# Fitting a nanobody to YaaA

An aspartate sits in a loop just past a helix of the bacterial S4 domain-containing protein YaaA, placing a negative charge beside a hydrophobic patch and an exposed strand. This is the site our nanobody faces.

Target sequence: MQIVKIDTPYITLGQLLKVLDVIQTGGQAKWFLAEHVVKVNGEEEDRRGRKIYPQDIVEIDGLEPVRVVAD

Starting nanobody: QLQLVESGGGLVQAGGSMRLSCAASRNSDFSAMGWHRQAPGKQRELVAKIANGITVLADSVKGRFTISRDNTKNTVYLQMNSLKVEDTAVYYCAAKVTGGSDWYWGQGTQVTVSS

A model of the two together, with the target as the first chain:
Amino acid sequence: MQIVKIDTPYITLGQLLKVLDVIQTGGQAKWFLAEHVVKVNGEEEDRRGRKIYPQDIVEIDGLEPVRVVAD
Amino acid sequence: QLQLVESGGGLVQAGGSMRLSCAASRNSDFSAMGWHRQAPGKQRELVAKIANGITVLADSVKGRFTISRDNTKNTVYLQMNSLKVEDTAVYYCAAKVTGGSDWYWGQGTQVTVSS
């Protein structure tokens, strides 16, 4: 489990993928989500603009689960 | 050429505290800076990373370790509190230049936590 602390009310899934170094630019998020399964709170998500809030759990193929928390 | 230089490692008793520092050899615009560690016989793991106001922490250090950054000096810090024997490892500084895809790595500094 990785802990991601955010100082904003939310971040987008694209921002999360970038900070986890899964993609290098926000533009790459579309291609990544087309090729890999990502789940937010157990439900598949393919939108890079999906808002991720504190207490959400994000599962990404090939990574440990991520918990987002408020800073 | 850009180099990252760690300092602050050493020997500390369990329950103690230690602060690691890492400074870049020249001013650069870093999009991310952070710390990884490698214990004997284990793979290198992320400890903490900071990018654009977002912090990533390994669950094993939550509540004990704090990452911070001094942008004016291109320096990143790792404050380690409530140290445990299992925190014993070589700690590596890492930084990523804005616009680039590659990470630069320091040589590492040994942290040894004795009981």
């Amino acid at each position: 489990m990785q802990i991601v602390k955010i100082d904003t009310p939310y971040i987008t899934l694209g921002q999360l993928l970038k900070v986890l170094d899964v993609i290098q630019t926000g533009g790459q998020a579309k291609w990544f989500l087309a090729e890999h399964v990502v789940k937010v709170n157990g439900e598949e998500e393919d939108r890079r603009g999906r808002k991720i809030y504190p207490q959400d759990i994000v599962e990404i193929d090939g990574l440990e689960p991520v918990r987002v928390v408020a800073d | 050429q850009l180099q990252l230089v760690e300092s602050g490692g050493g020997l500390v008793q369990a329950g103690g505290s230690m602060r690691l520092s890492c400074a870049a050899s020249r001013n650069s615009d870093f999009s991310a800076m952070g710390w990884h560690r490698q214990a004997p016989g284990k793979q290198r793991e992320l400890v903490a990373k900071i990018a654009n106001g977002i912090t990533v922490l390994a669950d094993s250090v939550k509540g004990r370790f704090t990452i911070s950054r001094d942008n004016t000096k291109n320096t990143v810090y790792l404050q380690m509190n409530s140290l445990k024997v299992e925190d014993t490892a070589v700690y590596y500084c890492a930084a990523k230049v804005t616009g680039g895809s590659d990470w630069y790595w320091g040589q590492g500094t040994q942290v040894t936590v004795s009981s």

Every structure here, and every gain or loss in binding, comes from computation, with no measurement to confirm it. Residues are numbered sequentially along each chain, without an antibody numbering scheme.

At the start, the binder's Thr55, Leu57 and Asp59 form backbone hydrogen bonds with target Lys5, Ile3 and Met1. Binder Ile54 and Val56 lie against target Val19 in the helix, while CDR3 meets target Asp21 and Gln24.

## Mutant 1: A51I

Ala51 in CDR2 grazes target Val19. With isoleucine there, predicted affinity is lower than for the starting design. No reliable pose emerges, so crowding by the larger side chain is only a guess.

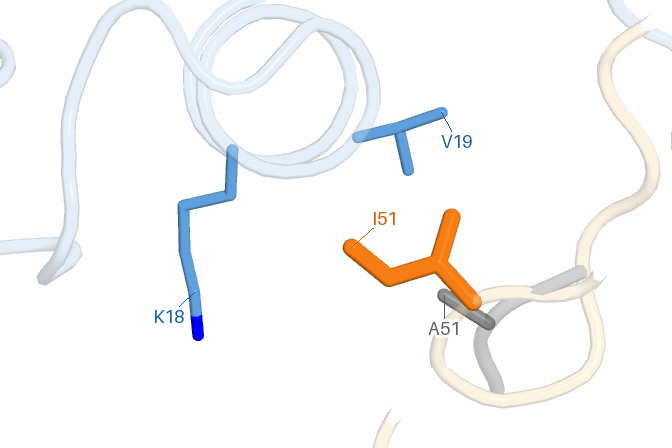
A51I beside target Lys18 and Val19, with the old side chain gray, the new one orange and target residues blue. Dashes in these pictures mark polar contacts in a single prediction; the text counts only contacts that most of the models share.

## Mutant 2: K96H

Lys96 in CDR3 forms a salt bridge with target Asp21 and a hydrogen bond to Gln24. The histidine mutant scores far below the start. Its placement is uncertain, but a shorter, mostly neutral side chain would probably struggle to replace that charge pair.

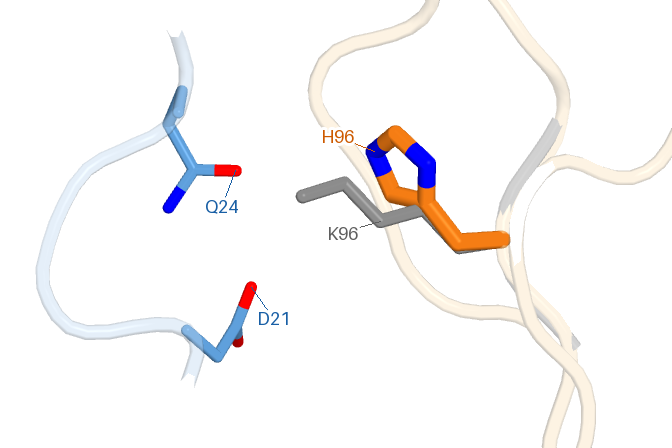
K96H laid onto the earlier design's pose, near target Asp21 and Gln24.

## Mutant 3: A51S/A58V

In CDR2, Ala51 brushes target Val19, and Ala58 has no lasting contact. Together, serine and valine score above the start, making this the running best. Ser51 still only brushes Val19, and Val58 grazes target Met1. Binder Leu57 gains packing against target Ile3, while binder Ile54 leaves target Ile11. This comparison cannot divide the credit between the mutations.

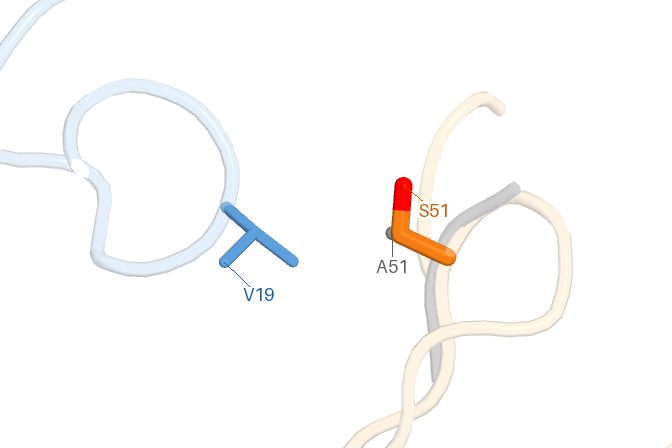
A51S next to target Val19.

## Mutant 4: L57G

Leu57 in CDR2 pairs with the backbone of target Ile3 and rests against Ile3 and Lys5. Predicted affinity is lower with glycine. The backbone bond survives but the packing goes, suggesting that the side chain adds to the strand pairing.

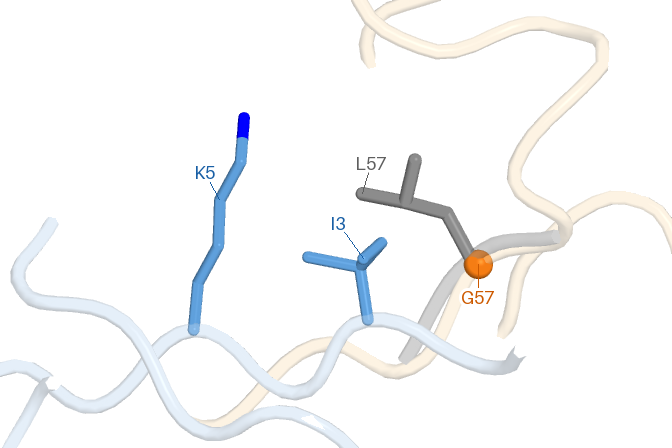
L57G opposite target Ile3 and Lys5.

## Mutant 5: G53E/I54R

In CDR2, Gly53 skims target Lys5 and Asp7, and Ile54 lies against target Ile6 and Val19. The charged pair scores far below the running best, and the complex cannot be modelled with confidence. Arginine may suit the hydrophobic patch poorly, or the loop may need glycine's flexibility.

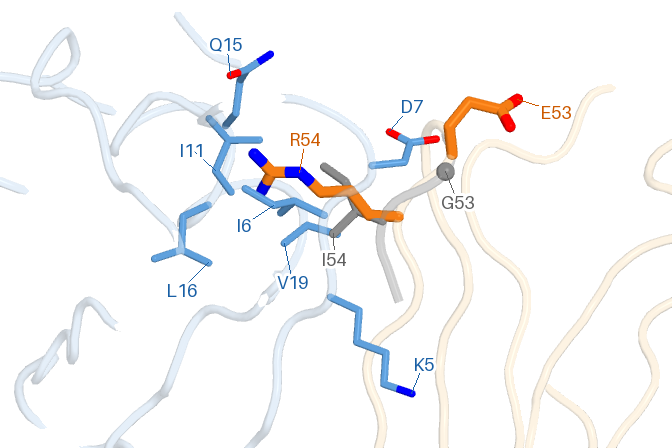
G53E/I54R laid onto the earlier design's pose, with target residues including Lys5, Ile6, Asp7 and Val19.

## Mutant 6: L57I

Binder Leu57, touching target Ile3 and Lys5, becomes its isomer. The mutant scores below the running best. Ile57 keeps the backbone bond and Ile3 packing but misses Lys5, and binder Val56 loses target Val19. Branching nearer the backbone may limit the side chain's reach.

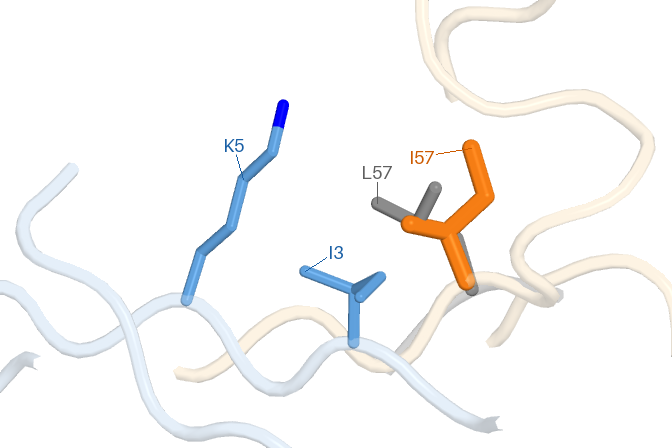
L57I with target Ile3 and Lys5.

## Mutant 7: W103H

Trp103 in CDR3 leans on target Asp21 and hydrogen-bonds to it. Histidine gives a lower predicted affinity. The smaller ring hardly reaches Asp21, which may explain the drop. Binder Ile54 and Ser101 also lose their packing with target Ile6 and Gln24, respectively.

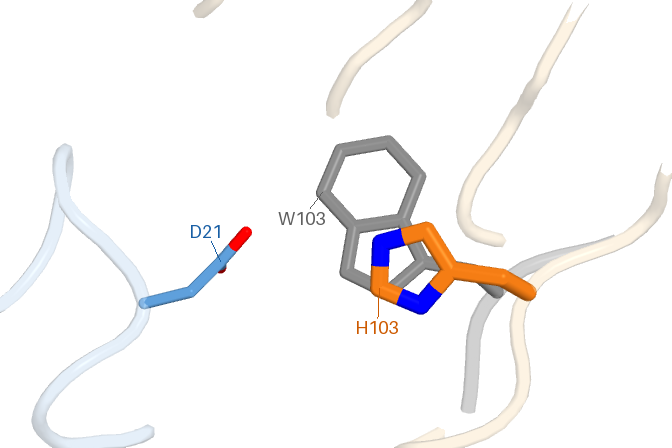
W103H beside target Asp21.

## Mutant 8: S51V/K96S

Binder Ser51 lightly touches target Val19, while binder Lys96 engages target Asp21 and Gln24. The double mutant scores below the running best. Val51 now packs against Val19, and binder Thr55 against target Lys5, but Ser96 has no stable contact and binder Ile54 and Val56 lose some packing. The missing salt bridge is a likely cause, though it is not isolated here.

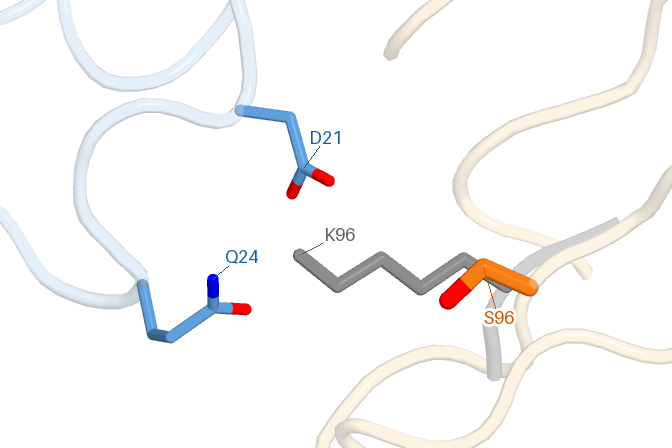
K96S near target Asp21 and Gln24.

## Mutant 9: L57Y/G100A

Binder Leu57 spans target Ile3 and Lys5, and Gly100 in CDR3 just reaches target Gln24. With both replaced, predicted affinity is lower. Ala100 touches as lightly as glycine did. Tyr57 keeps the backbone bond and Lys5 contact but loses Ile3 packing, while binder Val56 leaves the target helix and Ser101 leaves Gln24. The bulky ring may shift the fit.

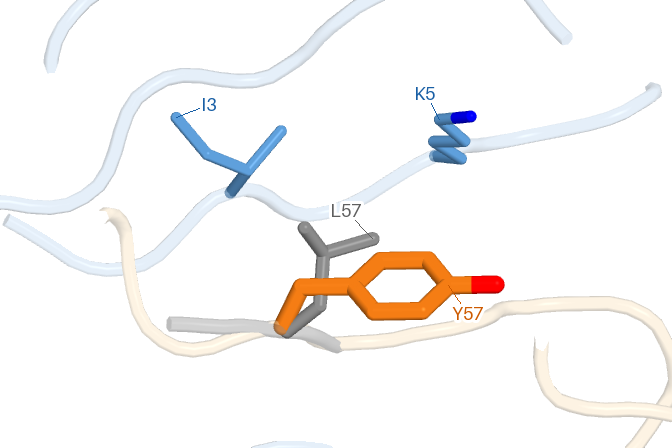
L57Y opposite target Ile3 and Lys5.

## Mutant 10: T55I

Thr55 in CDR2 meets target Lys5 through a backbone hydrogen bond. Isoleucine scores far above the running best and is carried forward.

Ile55 keeps that bond and adds packing against Lys5, plausibly along the lysine's hydrocarbon stem. Binder Ser51 now packs against target Val19 and hydrogen-bonds to its backbone and to Asp21. Meanwhile, binder Lys49 loses its bond to Val19, and Ile54 and Val56 give up some packing. The gain probably reflects both the new contact and this resettling.

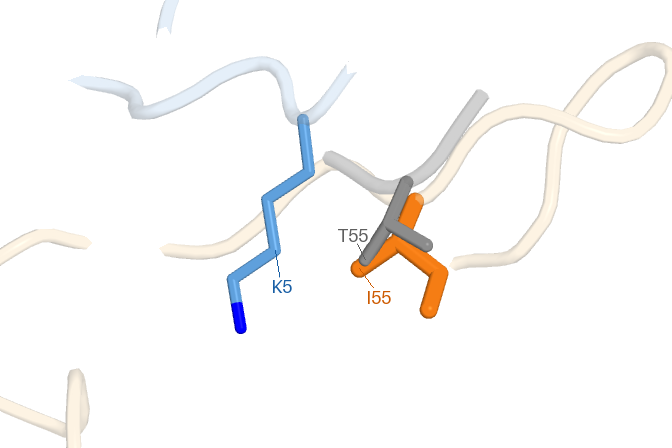
T55I alongside target Lys5.

## Mutant 11: S28V/L57I

Ser28 in CDR1 has no regular target contact, and binder Leu57 now packs only against target Ile3. Predicted affinity is essentially unchanged, so neither mutation is kept. Val28 stays unengaged, and Ile57 preserves leucine's contacts. Unlike in mutant 6, there is no Lys5 contact for it to lose, which may explain the tolerance.

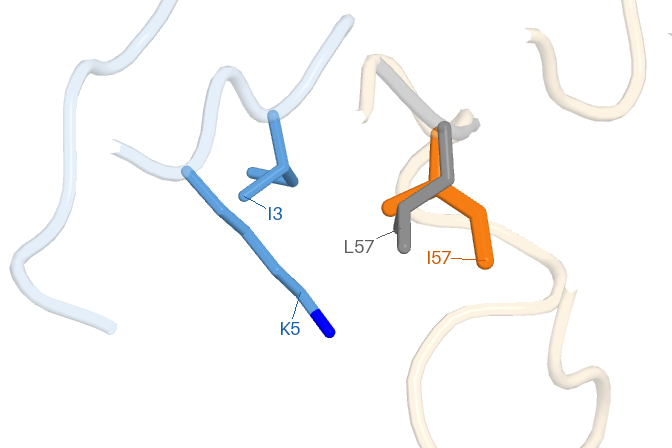
L57I near target Ile3 and Lys5.

## Mutant 12: I54W

Binder Ile54 rests on target Val19. Tryptophan scores about level with the running best, and isoleucine stays. Trp54 retains Val19, reaches target Ile6 and Ile11, and hydrogen-bonds to Asp7. The contacts do not explain why this brings no gain.

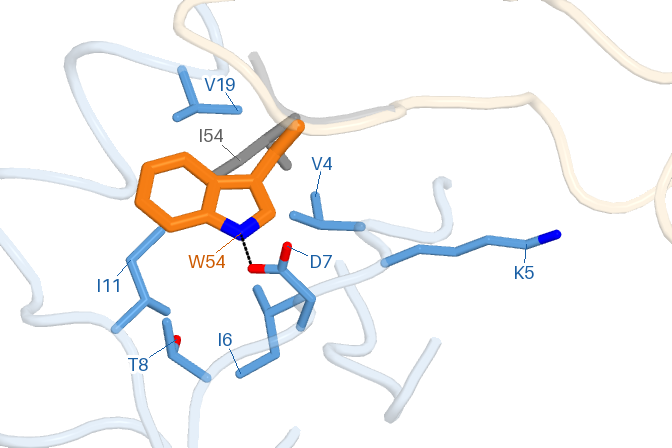
I54W among target residues including Ile6, Asp7, Ile11 and Val19.

## Mutant 13: S51A

Binder Ser51 hydrogen-bonds to target Asp21 and the Val19 backbone. Predicted affinity is lower when it reverts to alanine. Ala51 still packs against Val19 but makes neither bond, and binder Lys49 trades a salt bridge with Asp21 for a bond to the Val19 backbone. In this background, the hydroxyl appears to matter.

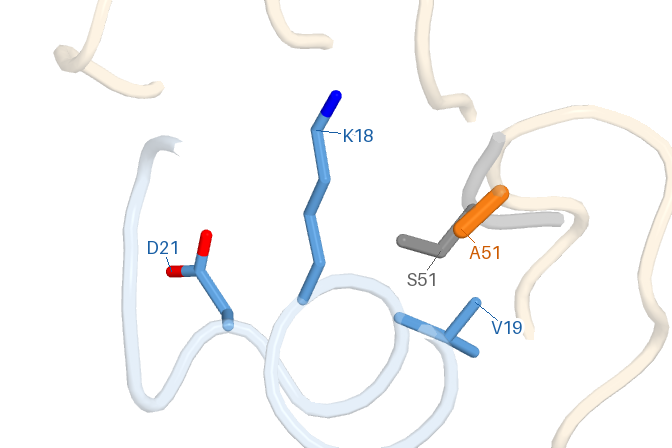
S51A with target Lys18, Val19 and Asp21.

## Mutant 14: K96R/W103P

In CDR3, Lys96 bonds to target Asp21 and Gln24, and Trp103 lies against Asp21. This mutant scores far below the running best. Arg96 keeps the salt bridge but not the Gln24 bond, and Pro103 makes no lasting contact. Binder Ser51 and Ser101 also lose their hold on this target loop. Proline may distort CDR3, though either mutation could be responsible.

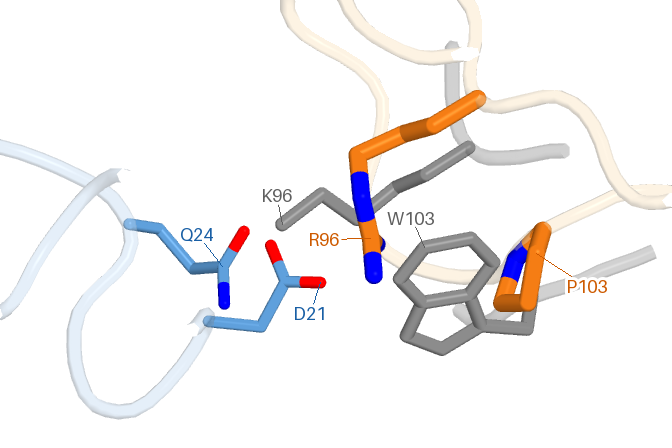
K96R/W103P facing target Asp21 and Gln24.

## Mutant 15: K96E

This mutation reverses the charge of binder Lys96, the partner of target Asp21 and Gln24. Predicted affinity is far lower. Glu96 merely grazes Gln24, the salt bridge is gone, and binder Ser51 loses its contacts with target Val19 and Asp21. Repulsion between the carboxylates is the likely cause.

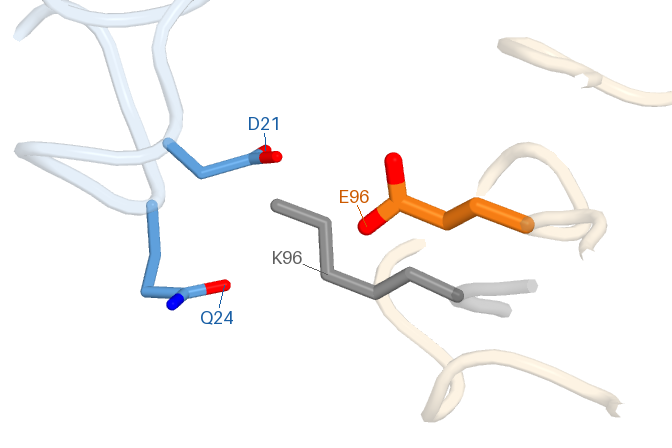
K96E near target Asp21 and Gln24.

## Mutant 16: S51N/I54Q

Binder Ser51 and Ile54 both touch target Val19, and Ser51 also bonds to target Asp21. The two amides score far below the running best and yield no trustworthy pose. Asparagine may be too large for its site, or glutamine too polar for the patch.

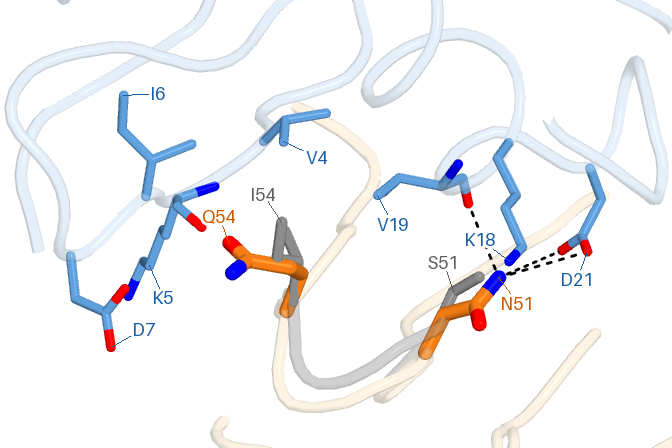
S51N/I54Q with target residues including Ile6, Lys18, Val19 and Asp21.

## Mutant 17: N52F

Asn52 in CDR2 makes only glancing contact with target Lys18 and Val19. With phenylalanine, predicted affinity is higher, and the mutant becomes the running best. Phe52 packs against Lys18, probably covering its nonpolar stem. Binder Lys49 regains its bond to the Val19 backbone, while Ser51 loses its bond to target Asp21.

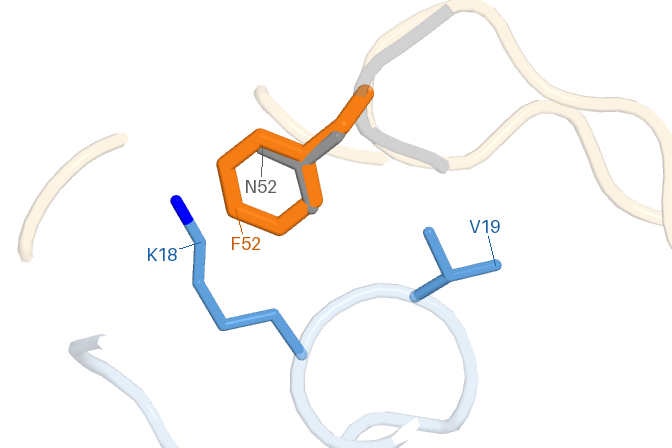
N52F beside target Lys18 and Val19.

## What YaaA wants from a binder

The best design overall is mutant 17, which carries A51S/N52F/T55I/A58V. It scores far above the start, and its interface is predicted with confidence.

Final sequence: QLQLVESGGGLVQAGGSMRLSCAASRNSDFSAMGWHRQAPGKQRELVAKISFGIIVLVDSVKGRFTISRDNTKNTVYLQMNSLKVEDTAVYYCAAKVTGGSDWYWGQGTQVTVSS

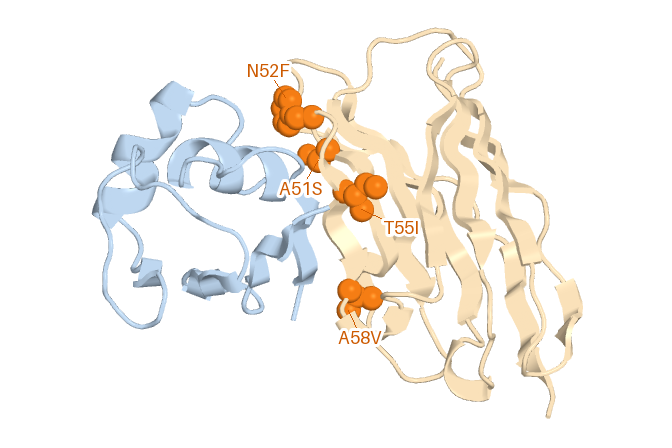
The final complex, with YaaA pale blue, the binder pale orange and side chains that differ from the start as orange spheres.

The predictions favor a binder that pairs its backbone with YaaA's N-terminal segment through positions 55, 57 and 59, with isoleucine at 55 and leucine at 57 covering target Lys5 and Ile3. At the helix, they favor a small hydrogen-bonding serine at binder position 51, phenylalanine at 52 against target Lys18, and a hydrophobic residue at 54, where isoleucine and tryptophan fare alike. Target Asp21 is best served by binder Lys96, with Trp103 alongside.

The predictions disfavor removing or reversing the positive charge at binder position 96, shrinking the ring at 103, putting a bulky residue at 51 and stripping the side chain from 57. Charged or polar residues at 54 also look unpromising, although they appear only in combination with other mutations.